Interviewer: The target is an antibiotic biosynthesis monooxygenase from Eubacteriales, possibly one domain of it: MKHLLILVTYKLKSGMRDAFLKTMSESGILEEVLKEDGIVRYHYYLDESNPDIILLVEEWLTAEHQKKHLETPHMARFQPIKAKYILETIVEKSEI

The starting minibinder is: MTLKEQLLIELKAANGDPNKASRVFIKYADKLLARYGGDENDPDFQKEYYELHKVFAAEFLAF

Predicted complex (target, then binder):
């Protein structure tokens, strides 16, 4: 059965990447994601050349698992953090 | 029309654009918070906020 791979590019507000990462670390949101049913991986990668870019790589056993992920209380807590730090989101989905 | 109903209409008009959808969601979250005088710790606010968020997430736009 093919997994769902999602690449999320976040463009942050200028100079705010360290503050975003600190807020996320303190929030415990990523720890909650890693406990979700169907999680395979969920990790932030920092763009080496552009300090305003983060790549999030997500992989889920099924699209239904990822749909449930979006509905979690910790993803609801993420939304105001995202609004504070992130200017733009680009989403690319594929099956692997 | 409820805030949830208005949110859903505008999310569909965003036509799958996660950036427009995020701005729309935050707009309605801010409208809800204003009804509670800015008290984001009010348990009734929190309950309604999670209901608004479920509408947003159901459109697959809550990345």
């Amino acid at each position: 059965m093919k997994h769902l791979l999602i690449l999320v590019t976040y463009k942050l507000k200028s100079g705010m990447r360290d503050a975003f990462l600190k807020t996320m670390s303190e929030s415990g949101i990523l720890e909650e994601v890693l406990k979700e049913d169907g999680i395979v991986r969920y990790h932030y990668y920092l763009d080496e050349s552009n300090p305003d870019i983060i790549l999030l790589v997500e992989e889920w056993l099924t699209a239904e698992h990822q749909k449930k992920h979006l509905e979690t209380p910790h993803m609801a807590r993420f939304q105001p953090i995202k609004a504070k730090y992130i200017l733009e989101t680009i989403v690319e989905k594929s099956e692997i | 029309m409820t805030l949830k109903e208005q949110l859903l209409i505008e999310l569909k008009a965003a036509n799958g654009d996660p950036n427009k959808a995020s701005r729309v969601f935050i707009k309605y979250a801010d409208k809800l918070l204003a009804r509670y005088g800015g008290d984001e710790n009010d348990p009734d606010f929190q309950k309604e906020y999670y209901e608004l968020h479920k509408v947003f997430a159901a459109e697959f736009l809550a990345f």

Where do they meet?

Designer: The binder's second and third helices and its C-terminal tail lie against a mostly helical stretch of the target, Q66 to A83, and neighboring strands that carry I6, E88, T89, V91 and K93. All structures here are models, and all effects on binding are computed estimates, untested by experiment.

Interviewer: Binder F63 ends the tail, touching target I6, Q66, V91 and K93, while its backbone hydrogen-bonds to K82. What does F63→H do?

Designer: Computed binding goes down, so the start remains the running best. The mutant cannot be placed reliably on the target, leaving its contacts unknown. A smaller, more polar ring may be a poor partner for the target's hydrophobic I6 and V91.

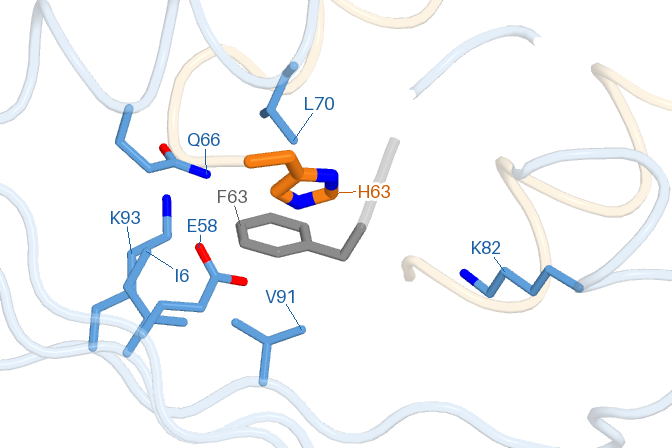
F63→H laid onto the earlier pose, with the old side chain gray, the new one orange, and target residues, including I6, K82 and V91, blue. Dashes in these pictures mark polar contacts in a single prediction; the text counts only contacts that most of the models share.

Interviewer: In the binder's third helix, Y50 touches target P73 and A76, and F56 touches target Q79. What about Y50→F with F56→E?

Designer: Predicted binding is about the same, and neither replacement is kept. F50 lies against target E71, T72 and P73, E56 hydrogen-bonds to Q79, and binder H53 gains a hydrogen bond to the target's L70 backbone. New polar contacts may offset the lost aromatic packing.

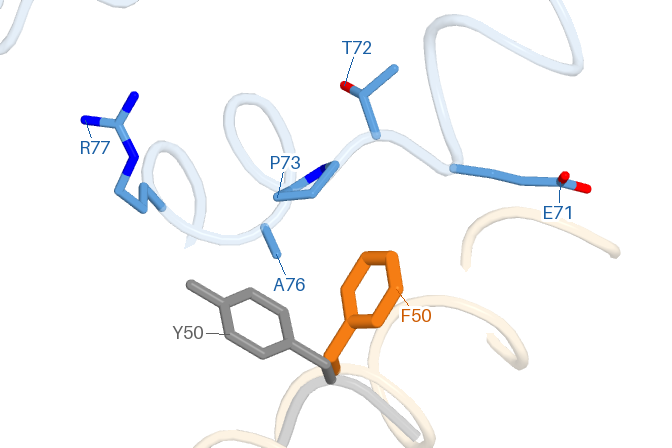
Y50→F beside target E71, T72, P73 and A76.

Interviewer: In the tail, F60 rests on target K67, and F63 reaches the strands. How does F60→K with F63→Y fare?

Designer: Computed binding holds steady, so the running best stands. K60 still touches target K67, perhaps through its hydrocarbon stem. Y63 loses target Q66 but adds a hydrogen bond to K93, so gains and losses may cancel.

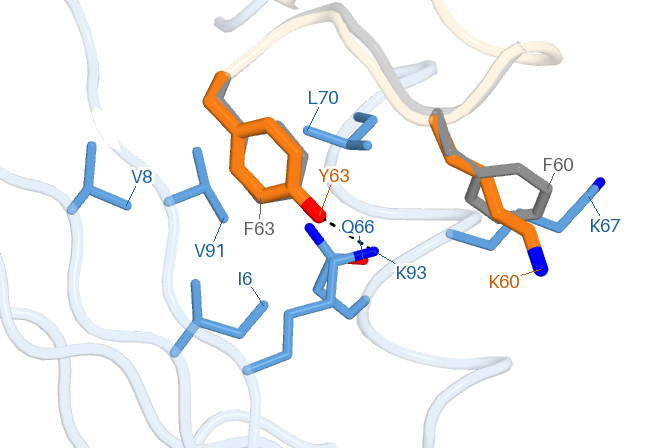
F60→K and F63→Y with target I6, K67, V91 and K93.

Interviewer: Binder F56 leans on target Q79, and the backbone of binder A62 hydrogen-bonds to it. What happens with F56→T and A62→F?

Designer: Little change in binding is expected, and the pair is left behind. T56 makes no lasting contact, while F62 lies against Q79 in place of the hydrogen bond. One ring may be standing in for the other.

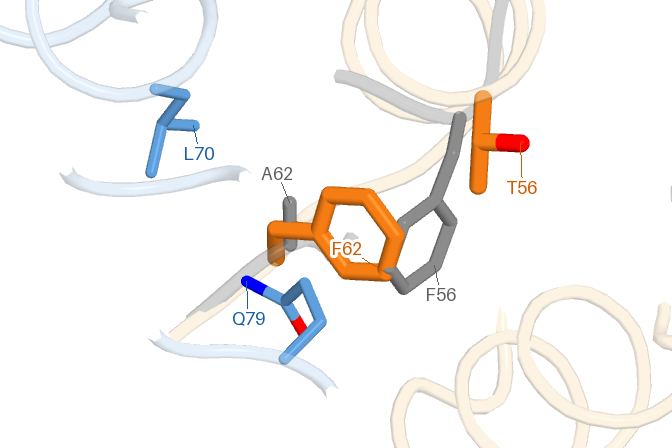
F56→T and A62→F near target L70 and Q79.

Interviewer: I26, in the binder's second helix, touches target A83. What comes of I26→M?

Designer: This mutant is expected to be a much stronger binder and becomes the running best. M26 keeps the A83 contact and also reaches target Q79 and P80. Methionine is longer and more flexible than isoleucine, which probably lets it settle along this helix and bury more surface.

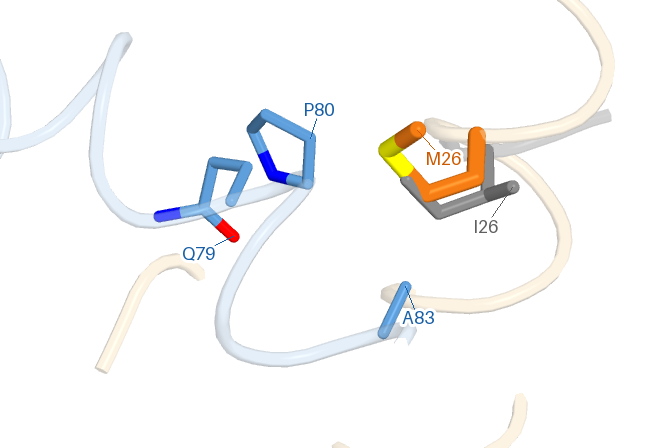
I26→M with target Q79, P80 and A83.

Interviewer: Binder Y50 now touches target P73 and hydrogen-bonds to the E71 backbone, while binder F63 meets I6, V91 and K93. And Y50→K with F63→W?

Designer: Computed binding goes down sharply, and both are dropped. K50 has no stable contact. W63 retains target V91 and the K82 bond but loses I6 and K93, and binder A62 loses its bond to Q79. Tryptophan may be too bulky here, though either replacement could be responsible.

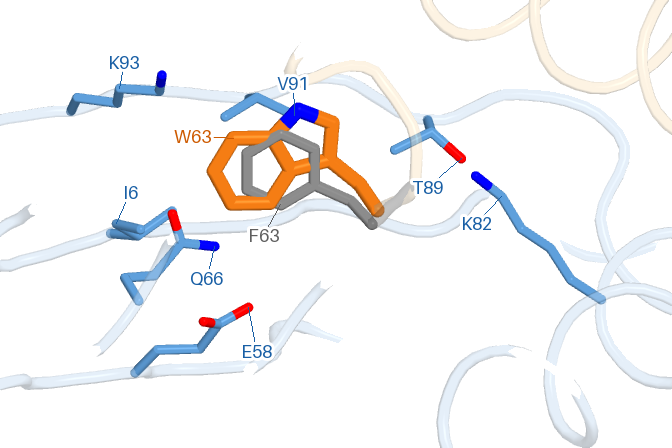
F63→W among target I6, K82, V91 and K93.

Interviewer: P18, in the binder's second helix, only grazes target T89, and binder F56 sits against Q79. What do P18→V and F56→Y give?

Designer: Computed binding goes up, and both join M26 in the running best. V18 makes fuller contact with target T89 and Y56 stays on Q79, although binder H53 loses E71. Valine may fit the strand more closely, but its share cannot be separated from the tyrosine's.

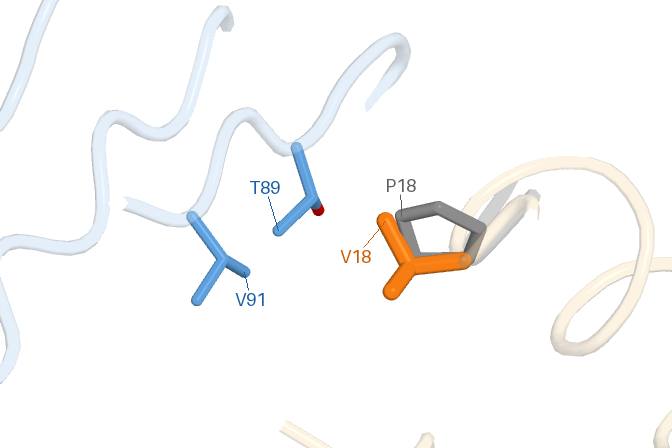
P18→V beside target T89 and V91.

Interviewer: Binder N19 touches target E88 and hydrogen-bonds to the T89 backbone, and binder A62 has its backbone bond to Q79. What about N19→T with A62→L?

Designer: A weaker binder is expected, so neither stays. T19 preserves the asparagine's contacts, but L62 loses the Q79 bond and only brushes target L70. That loss may matter, even though binder R23 gains a bond to the target's L87 backbone and binder F63 reaches V8. Still, the earlier F62 mutant lost the same bond without a net cost.

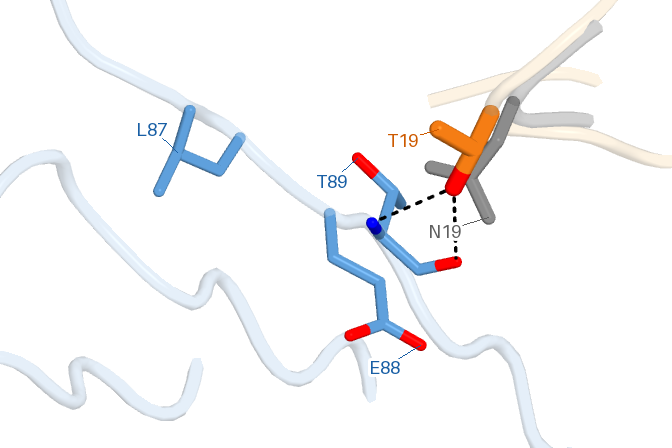
N19→T along target L87, E88 and T89.

Interviewer: Binder F63 still lies against target I6, V91 and K93. What does F63→Y do alone?

Designer: It leaves computed binding essentially unchanged and is not adopted. Y63 keeps those contacts and the K82 backbone bond, and adds a hydrogen bond to target K93. That bond may only just repay the cost of taking both partners away from water.

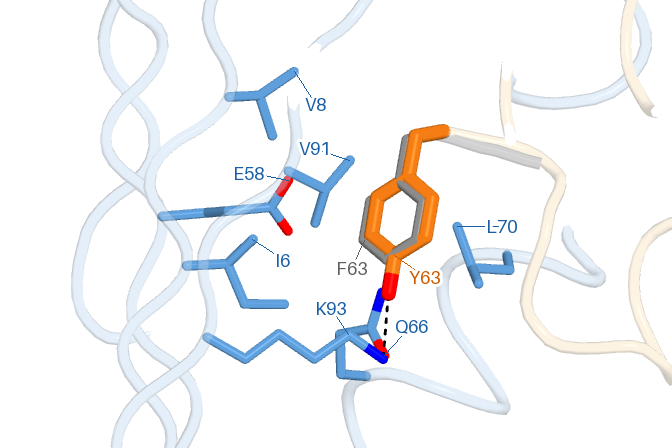
F63→Y with target I6, V8, V91 and K93.

Interviewer: Binder M26 spans target Q79, P80 and A83. How does M26→Q compare?

Designer: Computed binding goes down, so methionine stays. Q26 touches only A83, as isoleucine did. Glutamine is about as long as methionine but has a polar tip, suggesting that this spot needs hydrophobic character as well as reach.

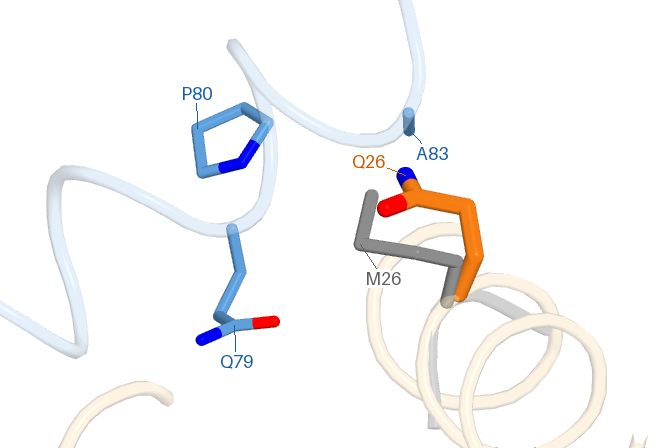
M26→Q with target Q79, P80 and A83.

Interviewer: In the third helix, Y56 touches target Q79, and A57 sits against target L70 and E71. What follows from Y56→D with A57→L?

Designer: The mutant is expected to be a far weaker binder and is set aside. D56 makes no lasting contact, and L57 hardly reaches L70. In the tail, F60 loses target K67 and F63 loses its bond to K82. Leucine may wedge the surfaces apart where alanine lets them close, while the short, charged aspartate may be a poor substitute for a ring.

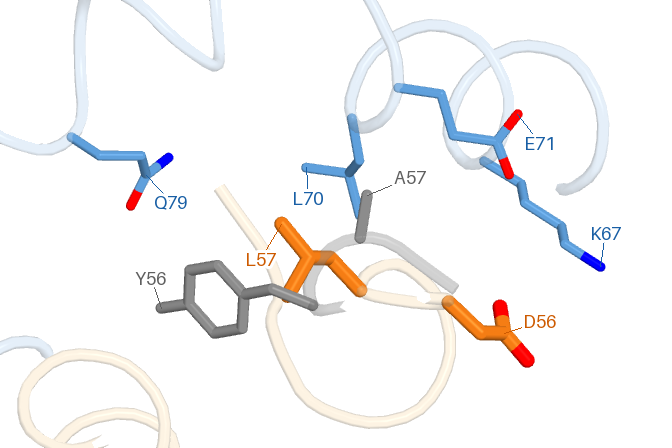
Y56→D and A57→L near target K67, L70, E71 and Q79.

Interviewer: Binder N19 meets target E88 and T89, and H53, in the third helix, touches target M75, A76 and Q79. What about N19→D with H53→F?

Designer: Predicted binding stays level, and the running best is unchanged. D19 keeps the same contacts. F53 adds target L70 and E71, while binder A57 loses L70. Broader packing might be offset by placing a negative charge beside target E88, or both replacements might simply be neutral.

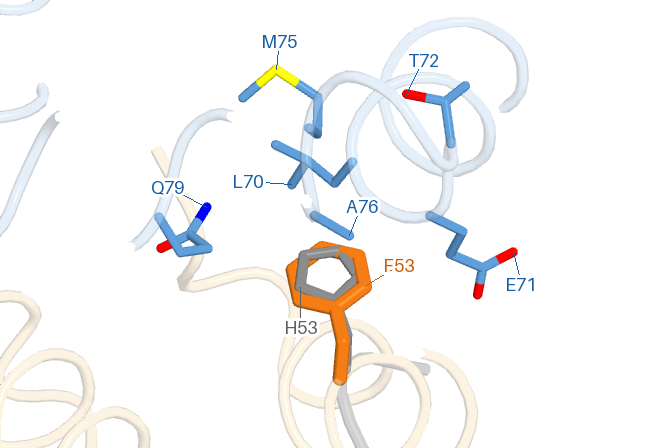
H53→F among target L70, E71, M75, A76 and Q79.

Interviewer: And N19→E alone, at that same contact with target E88 and the T89 backbone?

Designer: Computed binding goes down steeply, so asparagine remains. E19 keeps both the packing and the hydrogen bond, so the contacts do not explain it. Repulsion from target E88 is plausible, but aspartate carries the same charge and was tolerated alongside F53, so length may matter too.

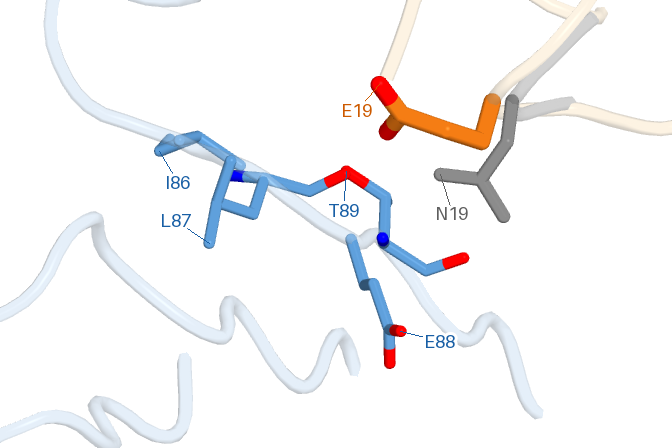
N19→E along target I86, L87, E88 and T89.

Interviewer: Y49, in the binder's third helix, touches target A76 and hydrogen-bonds to its backbone. What does Y49→H do?

Designer: It is expected to make a weaker binder, and tyrosine is retained. H49 still touches A76 but loses the hydrogen bond, probably because it cannot reach as far as the tyrosine hydroxyl. A new bond from binder H53 to the target's L70 backbone apparently does not compensate.

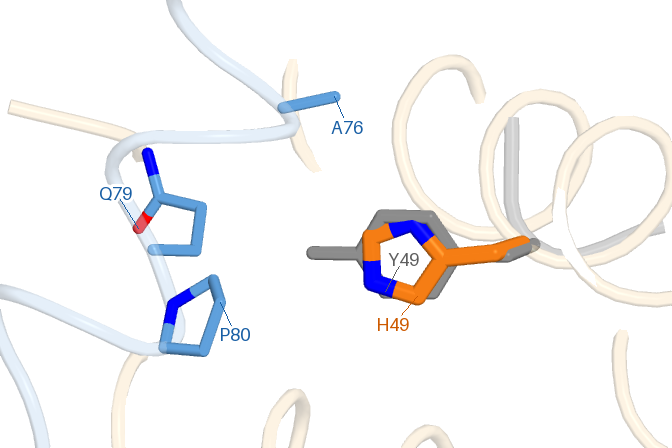
Y49→H beside target A76, Q79 and P80.

Interviewer: Binder H53 rests on target M75, A76 and Q79, and binder F63 on I6, V91 and K93. What if H53→F and F63→Y come together?

Designer: Computed binding goes up, making this the running best. Both rings keep those contacts. F53 adds target E71, and Y63 adds L70 and a hydrogen bond to K93, while binder A57 loses L70. Since Y63 alone changed little, either F53 supplies the gain and D19 masked it earlier, or the two rings work together.

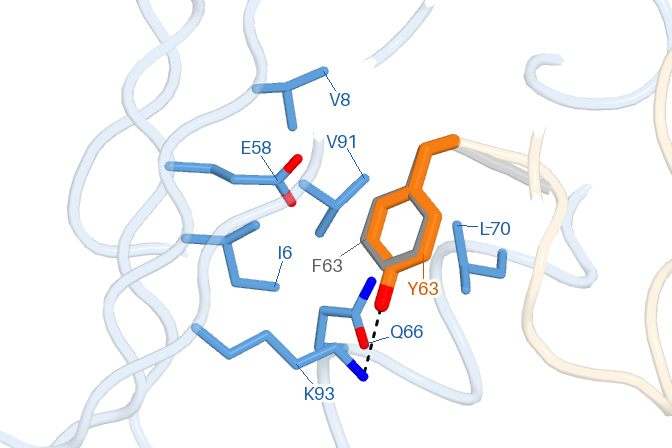
F63→Y with target I6, L70, V91 and K93.

Interviewer: S22, in the binder's second helix, now just skims target K82, and binder A57 touches E71. How do S22→T and A57→M fare?

Designer: A much weaker binder is predicted, and neither is carried forward. The mutant's position on the target is too uncertain to assign contacts. Both side chains grow, so crowding is plausible. That would fit the earlier L57 mutant, although position 57 changes alongside another in both cases.

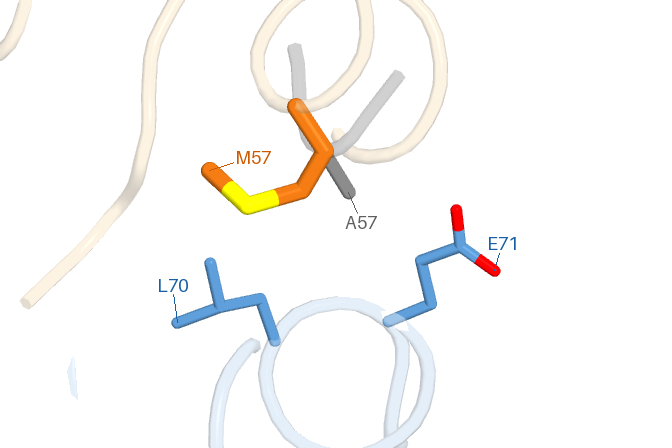
A57→M beside target L70 and E71.

Interviewer: Binder Y50 touches target P73 and A76 and bonds to the E71 backbone. Binder Y63 touches I6, L70, V91 and K93, with bonds to K82 and K93. What about Y50→A with Y63→M?

Designer: Computed binding goes down a long way, so both tyrosines stay. Neither new residue holds a steady contact, and binder Y56 and A62 let go of target Q79. The tail shifts, with F60 moving from target K67 to L70 and binder L61 taking over K67. Removing both rings probably loosens the interface at separate points, though their individual costs are unknown.

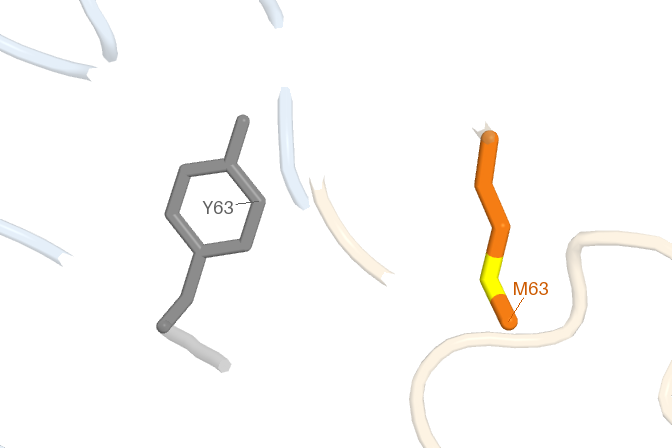
Y63→M, with the old binder laid onto the new pose and no target residue close enough to draw.

Interviewer: Which design is best overall?

Designer: The one carrying P18→V, I26→M, H53→F, F56→Y and F63→Y, expected to be a far stronger binder than the start: MTLKEQLLIELKAANGDVNKASRVFMKYADKLLARYGGDENDPDFQKEYYELFKVYAAEFLAY

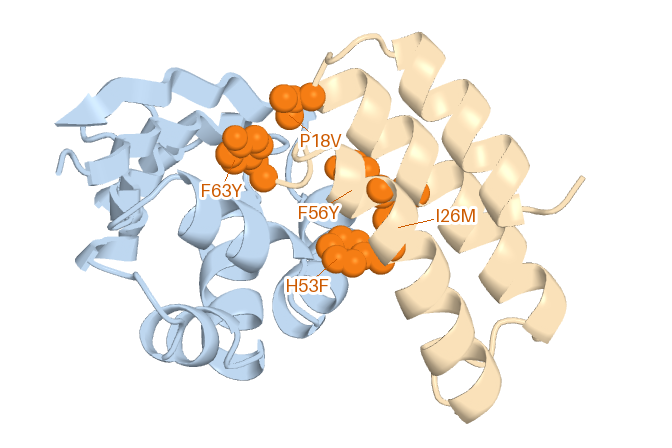
The final complex, with the target pale blue, the binder pale orange and side chains that differ from the start as orange spheres.

Interviewer: What does this target want from a binder?

Designer: The predictions most clearly favor a long, flexible, hydrophobic side chain at binder position 26, where methionine covers target Q79, P80 and A83. They also favor tyrosine at 49, reaching the target's A76 backbone, and phenylalanine or tyrosine at 63, against target I6, V91 and K93. F53 is favored together with Y63, and V18 together with Y56. An aromatic ring at 50 and a small residue at 57 look worth keeping, though that evidence comes from paired replacements. Asparagine at 19 suits the target's strand at E88 and T89.

The predictions disfavor glutamate at binder position 19, glutamine at 26, and histidine at 49 or 63. Less certainly, they argue against bulk at 57, lysine or alanine at 50, and tryptophan or methionine at 63.